Mutating a nanobody against a bacterial KaiB domain-containing protein

The starting design is a 120-residue nanobody that sits along a helical face of its target, a bacterial KaiB domain-containing protein, using all three CDR loops and part of its framework. Every structure and binding effect described here is a computed prediction, not an experimental measurement.

Starting design: QVKLQQSGGGLVQPGGSLRLSCAASESIRGFLAMGWYRQAPGNQRELVATIFSDLPPDYADSVKGRFTISRDNAKNTVYLQMNNLEPGDTAVYYCNLKLLRSGLRVEHYWGQGTQVTVSS

Target: MCKQYQLKLYVTGDTPRSQRAIANLYRICDQELPGQYQITVIDVTKSPQLAEAEHILVTPTLIKEFPNPVQRIVGDLSDTETVLWGLNIGISFKQD

Numbering runs sequentially along each chain rather than following an antibody scheme, and residues belong to the binder unless marked as the target's.

In CDR1, L32 rests on target I22, A23 and Y26. In CDR2, F52 lies against target A23 and R27, D54 forms a salt bridge with target R20, L55 covers target R20, A23 and N24, and D58 meets target R27. From the framework, Y37 hydrogen-bonds to target D30 and L47 touches target Q31. In CDR3, K98, V106 and H108 gather around target Y26, with K98 also forming a salt bridge to target D30. L100 meets target Q19, and L104 reaches past the helix to target D14, V41 and D43.

Each design is made from, and compared with, the best so far, called the incumbent.

Might the S53D design be expected to bind the target more poorly? Yes, poorer binding is expected. Neither serine nor aspartate at this CDR2 position holds a steady contact with the target, though nearby L55 loses touch with target A23. A new negative charge beside D54 may disturb the loop, but the contacts give no direct explanation. The starting design remains the incumbent.

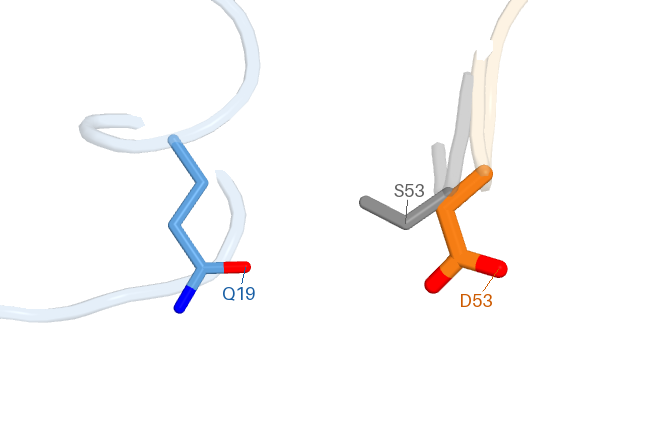
S53D is shown with target Q19, the old side chain in gray, the new one in orange and the target in blue. Each close-up shows one of several predicted models, with close polar atoms joined by dashes; the text goes by what most predictions agree on, which may be fewer bonds.

What is the best estimate for H108Q: does it strengthen, weaken or preserve binding? It preserves binding, by this estimate. The CDR3 histidine lies against target Y26, whereas glutamine only grazes target Y26, D30 and Y37. Elsewhere, D58 gains a salt bridge to target R27 and L55 loses target A23. The histidine ring appears dispensable, but with no clear gain the mutation is not kept.

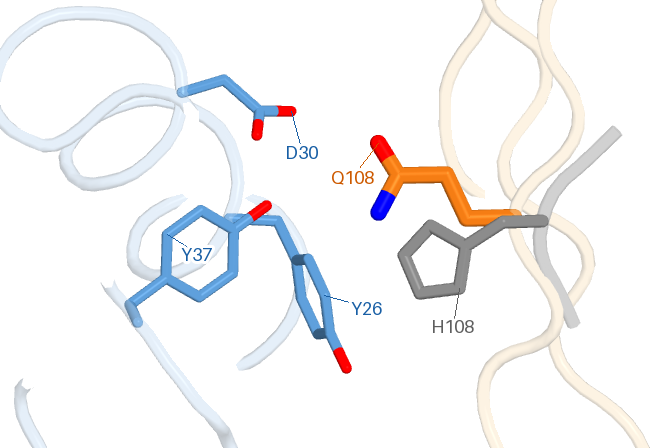
H108Q is shown with target Y26, D30 and Y37.

Does the K98T design show enhanced predicted affinity over the incumbent? No, greatly diminished. In CDR3, lysine lays its long chain against target Y26 and pairs its charge with target D30. Threonine is short and neutral, so it probably cannot fill either role, although this design has no reliable placement on the target from which to read new contacts. K98 stays.

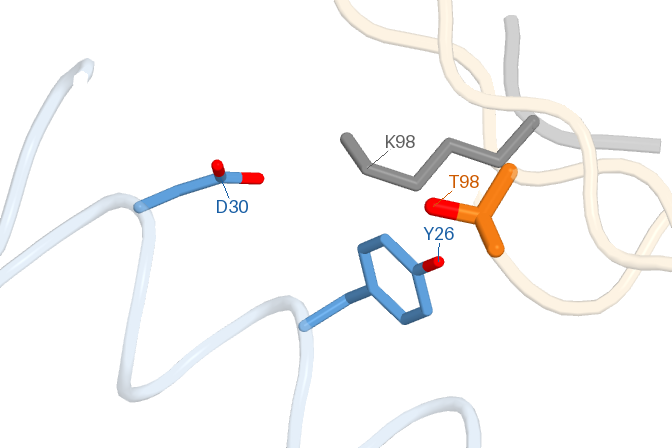
K98T is shown with target Y26 and D30.

Might L100I be expected to make binding poorer? No; the design should bind better. Both leucine and isoleucine at this CDR3 position rest against Q19 on the target helix, so the contacts do not explain the gain. Isoleucine branches closer to the backbone, which may steady the loop or improve the fit while keeping the same hydrophobic bulk. This design becomes the incumbent.

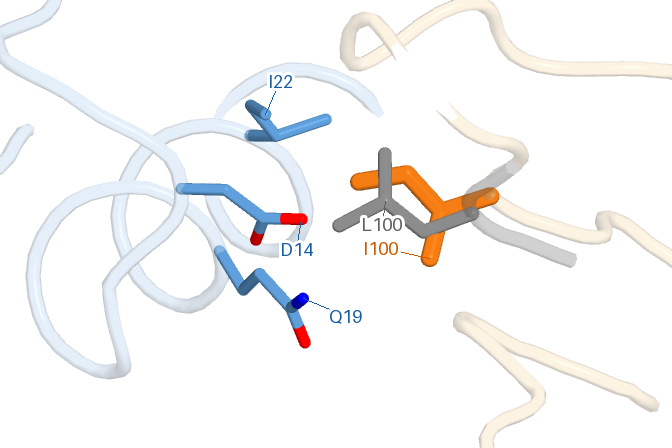
L100I is shown with target D14, Q19 and I22.

Is D58Y estimated to strengthen, weaken or preserve binding? It strengthens binding, by this estimate. The CDR2 aspartate touches target R27; tyrosine keeps that contact and also reaches target Q31, lying against it and forming a hydrogen bond. The ring plausibly offers arginine a broad surface while extending a polar tip to the next helical turn. Meanwhile L32 gains target Q19, and L55 loses target A23 and N24. D58Y joins L100I in the incumbent.

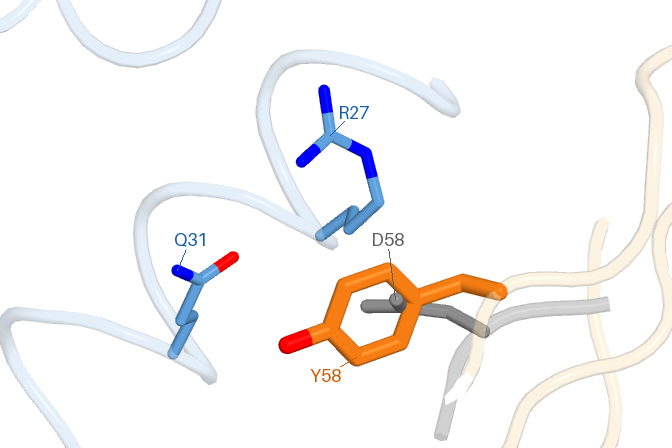
D58Y is shown with target R27 and Q31.

Does V106L enhance computed affinity over the incumbent? No, it sharply diminishes it. The CDR3 valine sits against target Y26, and with leucine no dependable bound arrangement emerges. Both are hydrophobic, so shape is the likelier cause: the longer leucine may crowd a spot suited to a compact side chain. V106 is retained.

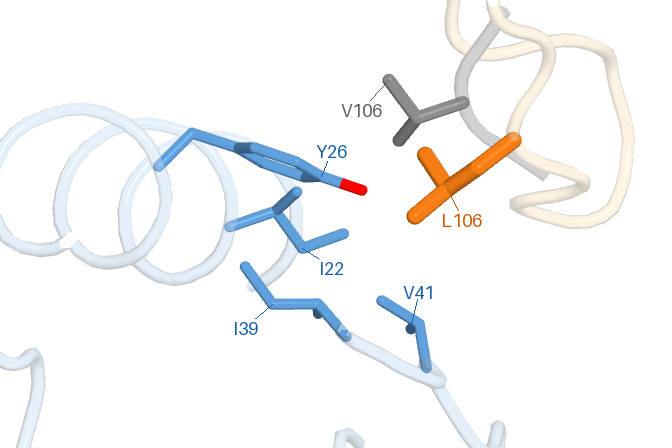
V106L is shown with target I22, Y26, I39 and V41.

Might the F52D+L104N design be expected to bind more poorly? Yes, much poorer binding is expected. In CDR2, the phenylalanine ring covers target A23 and R27, while aspartate hardly reaches target A23, and D54 loses its salt bridge to target R20. In CDR3, L104 lies against target D14, I22, V41 and D43; asparagine still touches the nonpolar ones and hydrogen-bonds to the aspartates. Losing the aromatic cover is a plausible cause, but the two mutations cannot be judged separately. Neither is kept.

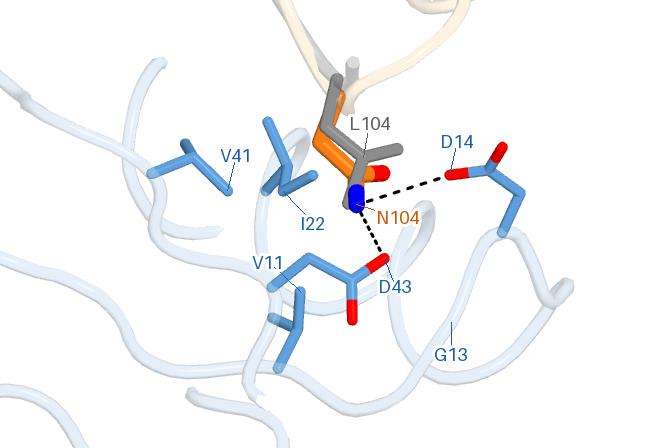
L104N is shown with target V11, G13, D14, I22, V41 and D43.

Would L55A+Y58R be estimated to strengthen, weaken or preserve binding? The pair weakens it, by this estimate. Position 55 trades target R20 for target R27. Arginine at 58 loses target R27, perhaps through charge repulsion, but stays against target Q31 and hydrogen-bonds to its backbone. The whole binder shifts: F52 gains target D30 and Q31, L32 moves from target Q19 to target Y26, and framework Y37 loses its hydrogen bond to target D30. Either CDR2 mutation could be responsible, and the incumbent stands.

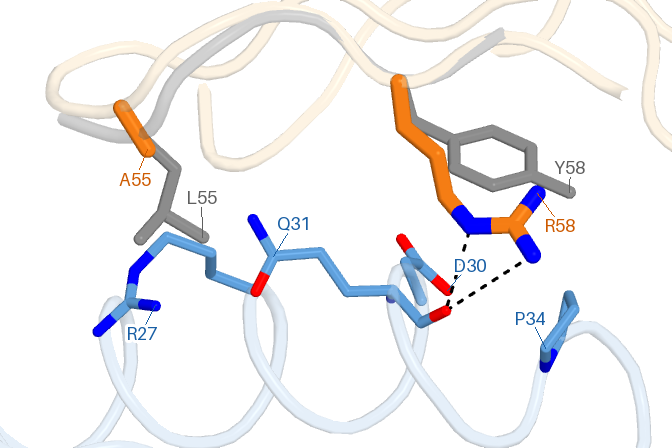
L55A+Y58R is shown with target R27, D30, Q31 and P34, with the old binder laid onto the new pose.

Does the P57L+H108Q design show enhanced predicted affinity over the incumbent? Yes, enhanced. Neither proline nor leucine at 57 in CDR2 steadily touches the target, and glutamine at 108 replaces the histidine's contact on target Y26 with a light brush against target Y26 and Y37. The gains lie elsewhere: L55 recovers target A23 and N24, and framework Q44 meets target P34. Removing proline may let CDR2 settle differently, but P57L is not tried alone, and H108Q was neutral only in an earlier background. Both mutations enter the incumbent.

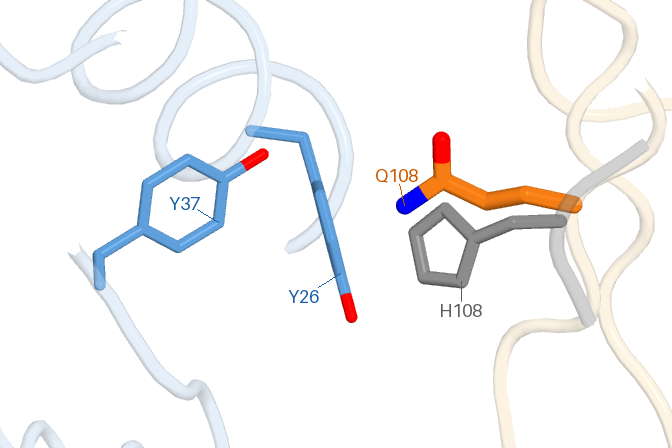
H108Q is shown with target Y26 and Y37.

Might L55E+Y58D be expected to give poorer binding? Yes, far poorer binding is expected. L55 spans target R20, A23 and N24, whereas glutamate only skims target R20. Aspartate at 58 forms a salt bridge with target R27 but gives up the tyrosine's hold on target Q31. The framework also loses contacts, Q44 with target P34 and L47 with target D30. Matching the target's arginines with negative charges apparently does not repay the lost packing. The pair is dropped.

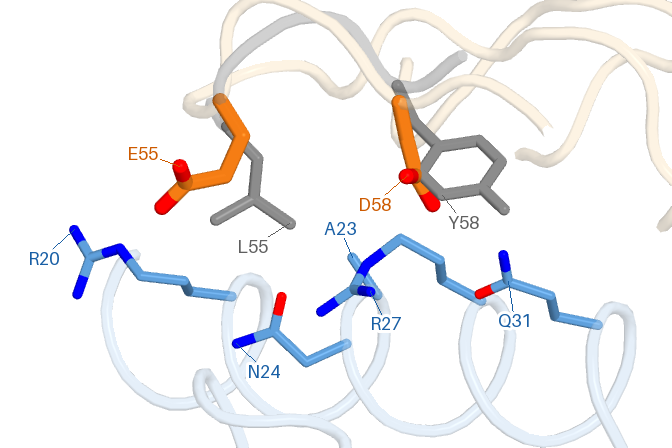
L55E+Y58D is shown with target R20, A23, N24, R27 and Q31.

What is the best estimate for L32V: stronger, weaker or unchanged binding? Much weaker, by this estimate. In the incumbent, this CDR1 leucine spans target Q19 and A23, a helical turn apart, while the shorter valine reaches only target A23. Q44, L47 and L104 also lose touch with target P34, D30 and I22, respectively. Hydrophobic character without the reach seems insufficient, and L32 stays.

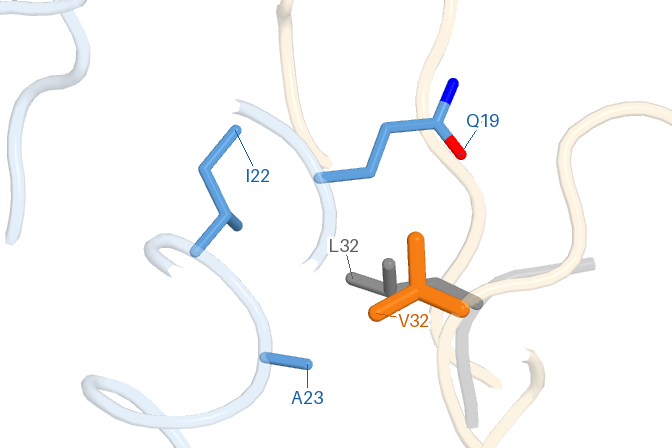
L32V is shown with target Q19, I22 and A23.

Does I100H enhance modelled affinity over the incumbent? No, it greatly diminishes it. Histidine keeps the contact with target Q19 and adds a hydrogen bond to target D14, so the contacts alone do not account for the drop. A flat, polar ring may fit this CDR3 site less well than an aliphatic chain, or cost more to take out of water. I100 is retained.

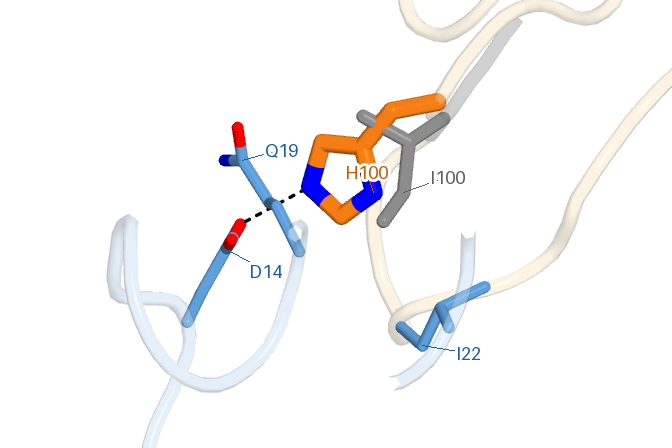
I100H is shown with target D14, Q19 and I22.

Might the L104I design be expected to bind more poorly? Yes, poorer binding is expected. Isoleucine keeps target D14 in a loop and target V41 and D43 in a strand, but exchanges target I22 on the helix for target G13. Its different branching may draw hydrophobic surface away from a useful nonpolar partner. The same swap that is favored at position 100 is discarded here.

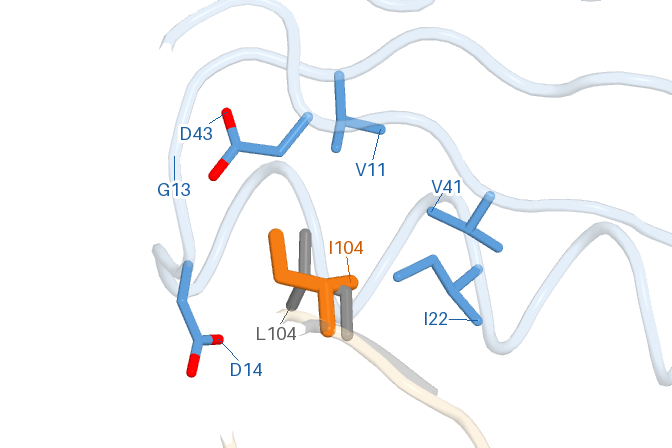
L104I is shown with target V11, G13, D14, I22, V41 and D43.

Is K98I estimated to strengthen, weaken or preserve binding? It weakens binding severely, by this estimate. Isoleucine still lies against target Y26 but cannot form the salt bridge to target D30. L47 also loses target D30 and L55 loses target A23 and N24, although L32 gains target I22. Together with K98T, this suggests that the position needs lysine's charge and length. The incumbent is unchanged.

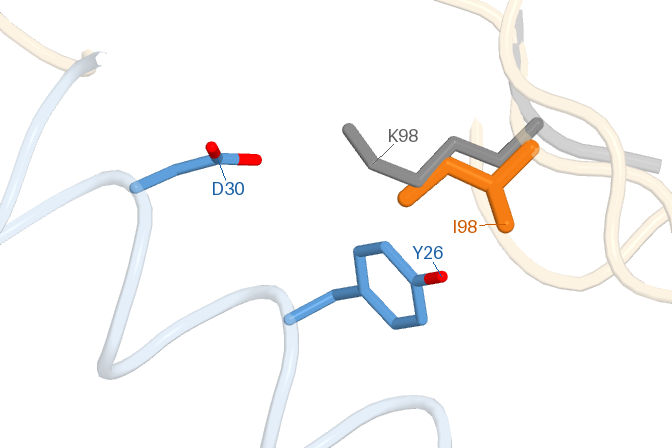
K98I is shown with target Y26 and D30.

Does the L104D design show enhanced predicted affinity over the incumbent? No, diminished. Aspartate keeps target V41 and D43 and forms a salt bridge with target K46, which also gains a backbone hydrogen bond from S102. However, it loses target D14 and I22 and brings its negative charge close to target D43. Repulsion and lost hydrophobic contact probably outweigh the new bonds, and L104 stays.

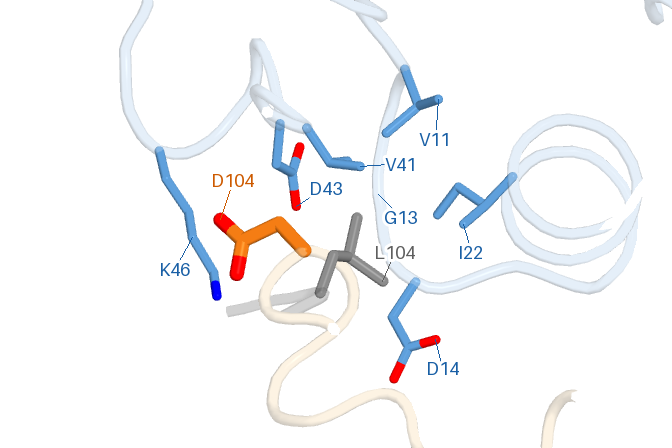
L104D is shown with target V11, G13, D14, I22, V41, D43 and K46.

Might L32N be expected to make binding poorer? Yes, much poorer binding is expected. Where leucine rests on target Q19 and A23, asparagine holds no lasting contact. The binder shifts, bringing F31 onto target Q19, while Q44, L47 and F52 lose target P34, D30 and R27, respectively. A short, polar side chain seems unable to seat CDR1 on the helix. The mutation is not kept.

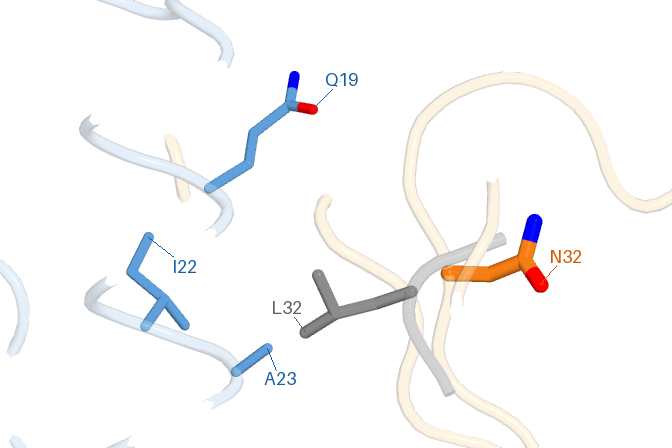
L32N is shown with target Q19, I22 and A23.

Would L32Q be estimated to strengthen, weaken or preserve binding? It weakens binding greatly, by this estimate. The design cannot be placed on the target with confidence, so what replaces leucine's contacts with target Q19 and A23 is unknown. Glutamine has the length that valine and asparagine lack, which suggests that the site needs nonpolar character as well as reach. The incumbent stands.

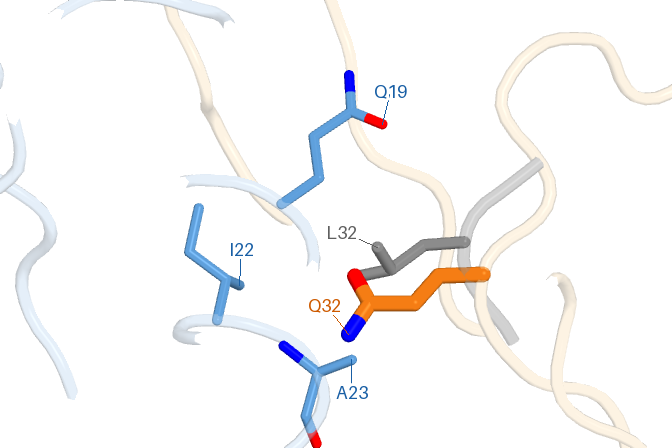
L32Q is shown with target Q19, I22 and A23.

The best design overall carries P57L+D58Y+L100I+H108Q. It is predicted to bind far better than the starting design, and its interface is modelled with confidence.

Final design: QVKLQQSGGGLVQPGGSLRLSCAASESIRGFLAMGWYRQAPGNQRELVATIFSDLPLYYADSVKGRFTISRDNAKNTVYLQMNNLEPGDTAVYYCNLKLIRSGLRVEQYWGQGTQVTVSS

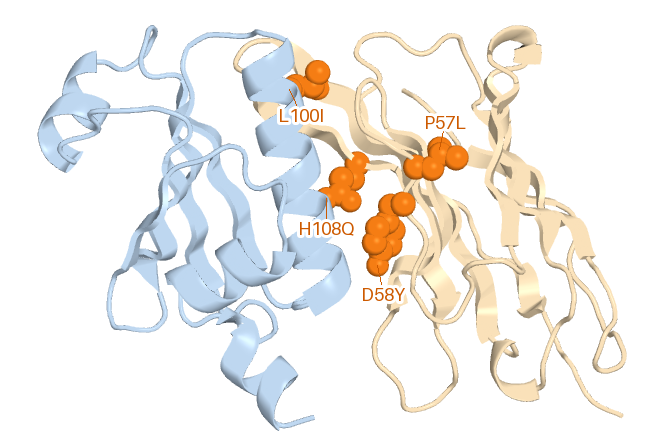
The final complex is shown with the target in pale blue, the binder in pale orange and the side chains that differ from the start as orange spheres.

The predictions favor a binder that covers the target helix with closely fitted nonpolar side chains and a few well-placed polar groups. In CDR3, that means lysine at 98 for target Y26 and D30, compact valine at 106 beside target Y26, isoleucine at 100 on target Q19, and leucine at 104 between target I22 and V41. In CDR1, it means leucine at 32 across target Q19 and A23. In CDR2, tyrosine at 58 is favored for target R27 and Q31. F52, L55 and the P57L+H108Q combination also look worth keeping, though that evidence comes from paired mutations. The final model retains the bonds from D54 to target R20 and from binder Y37 to target D30, neither of which is tested directly.

The predictions disfavor shorter or polar side chains at 32, loss of the lysine at 98, histidine at 100, extra length at 106, and added negative charge in CDR2 or at 104. They also caution that a new hydrogen bond or salt bridge need not repay lost packing, and that leucine, isoleucine and valine are not interchangeable on this surface.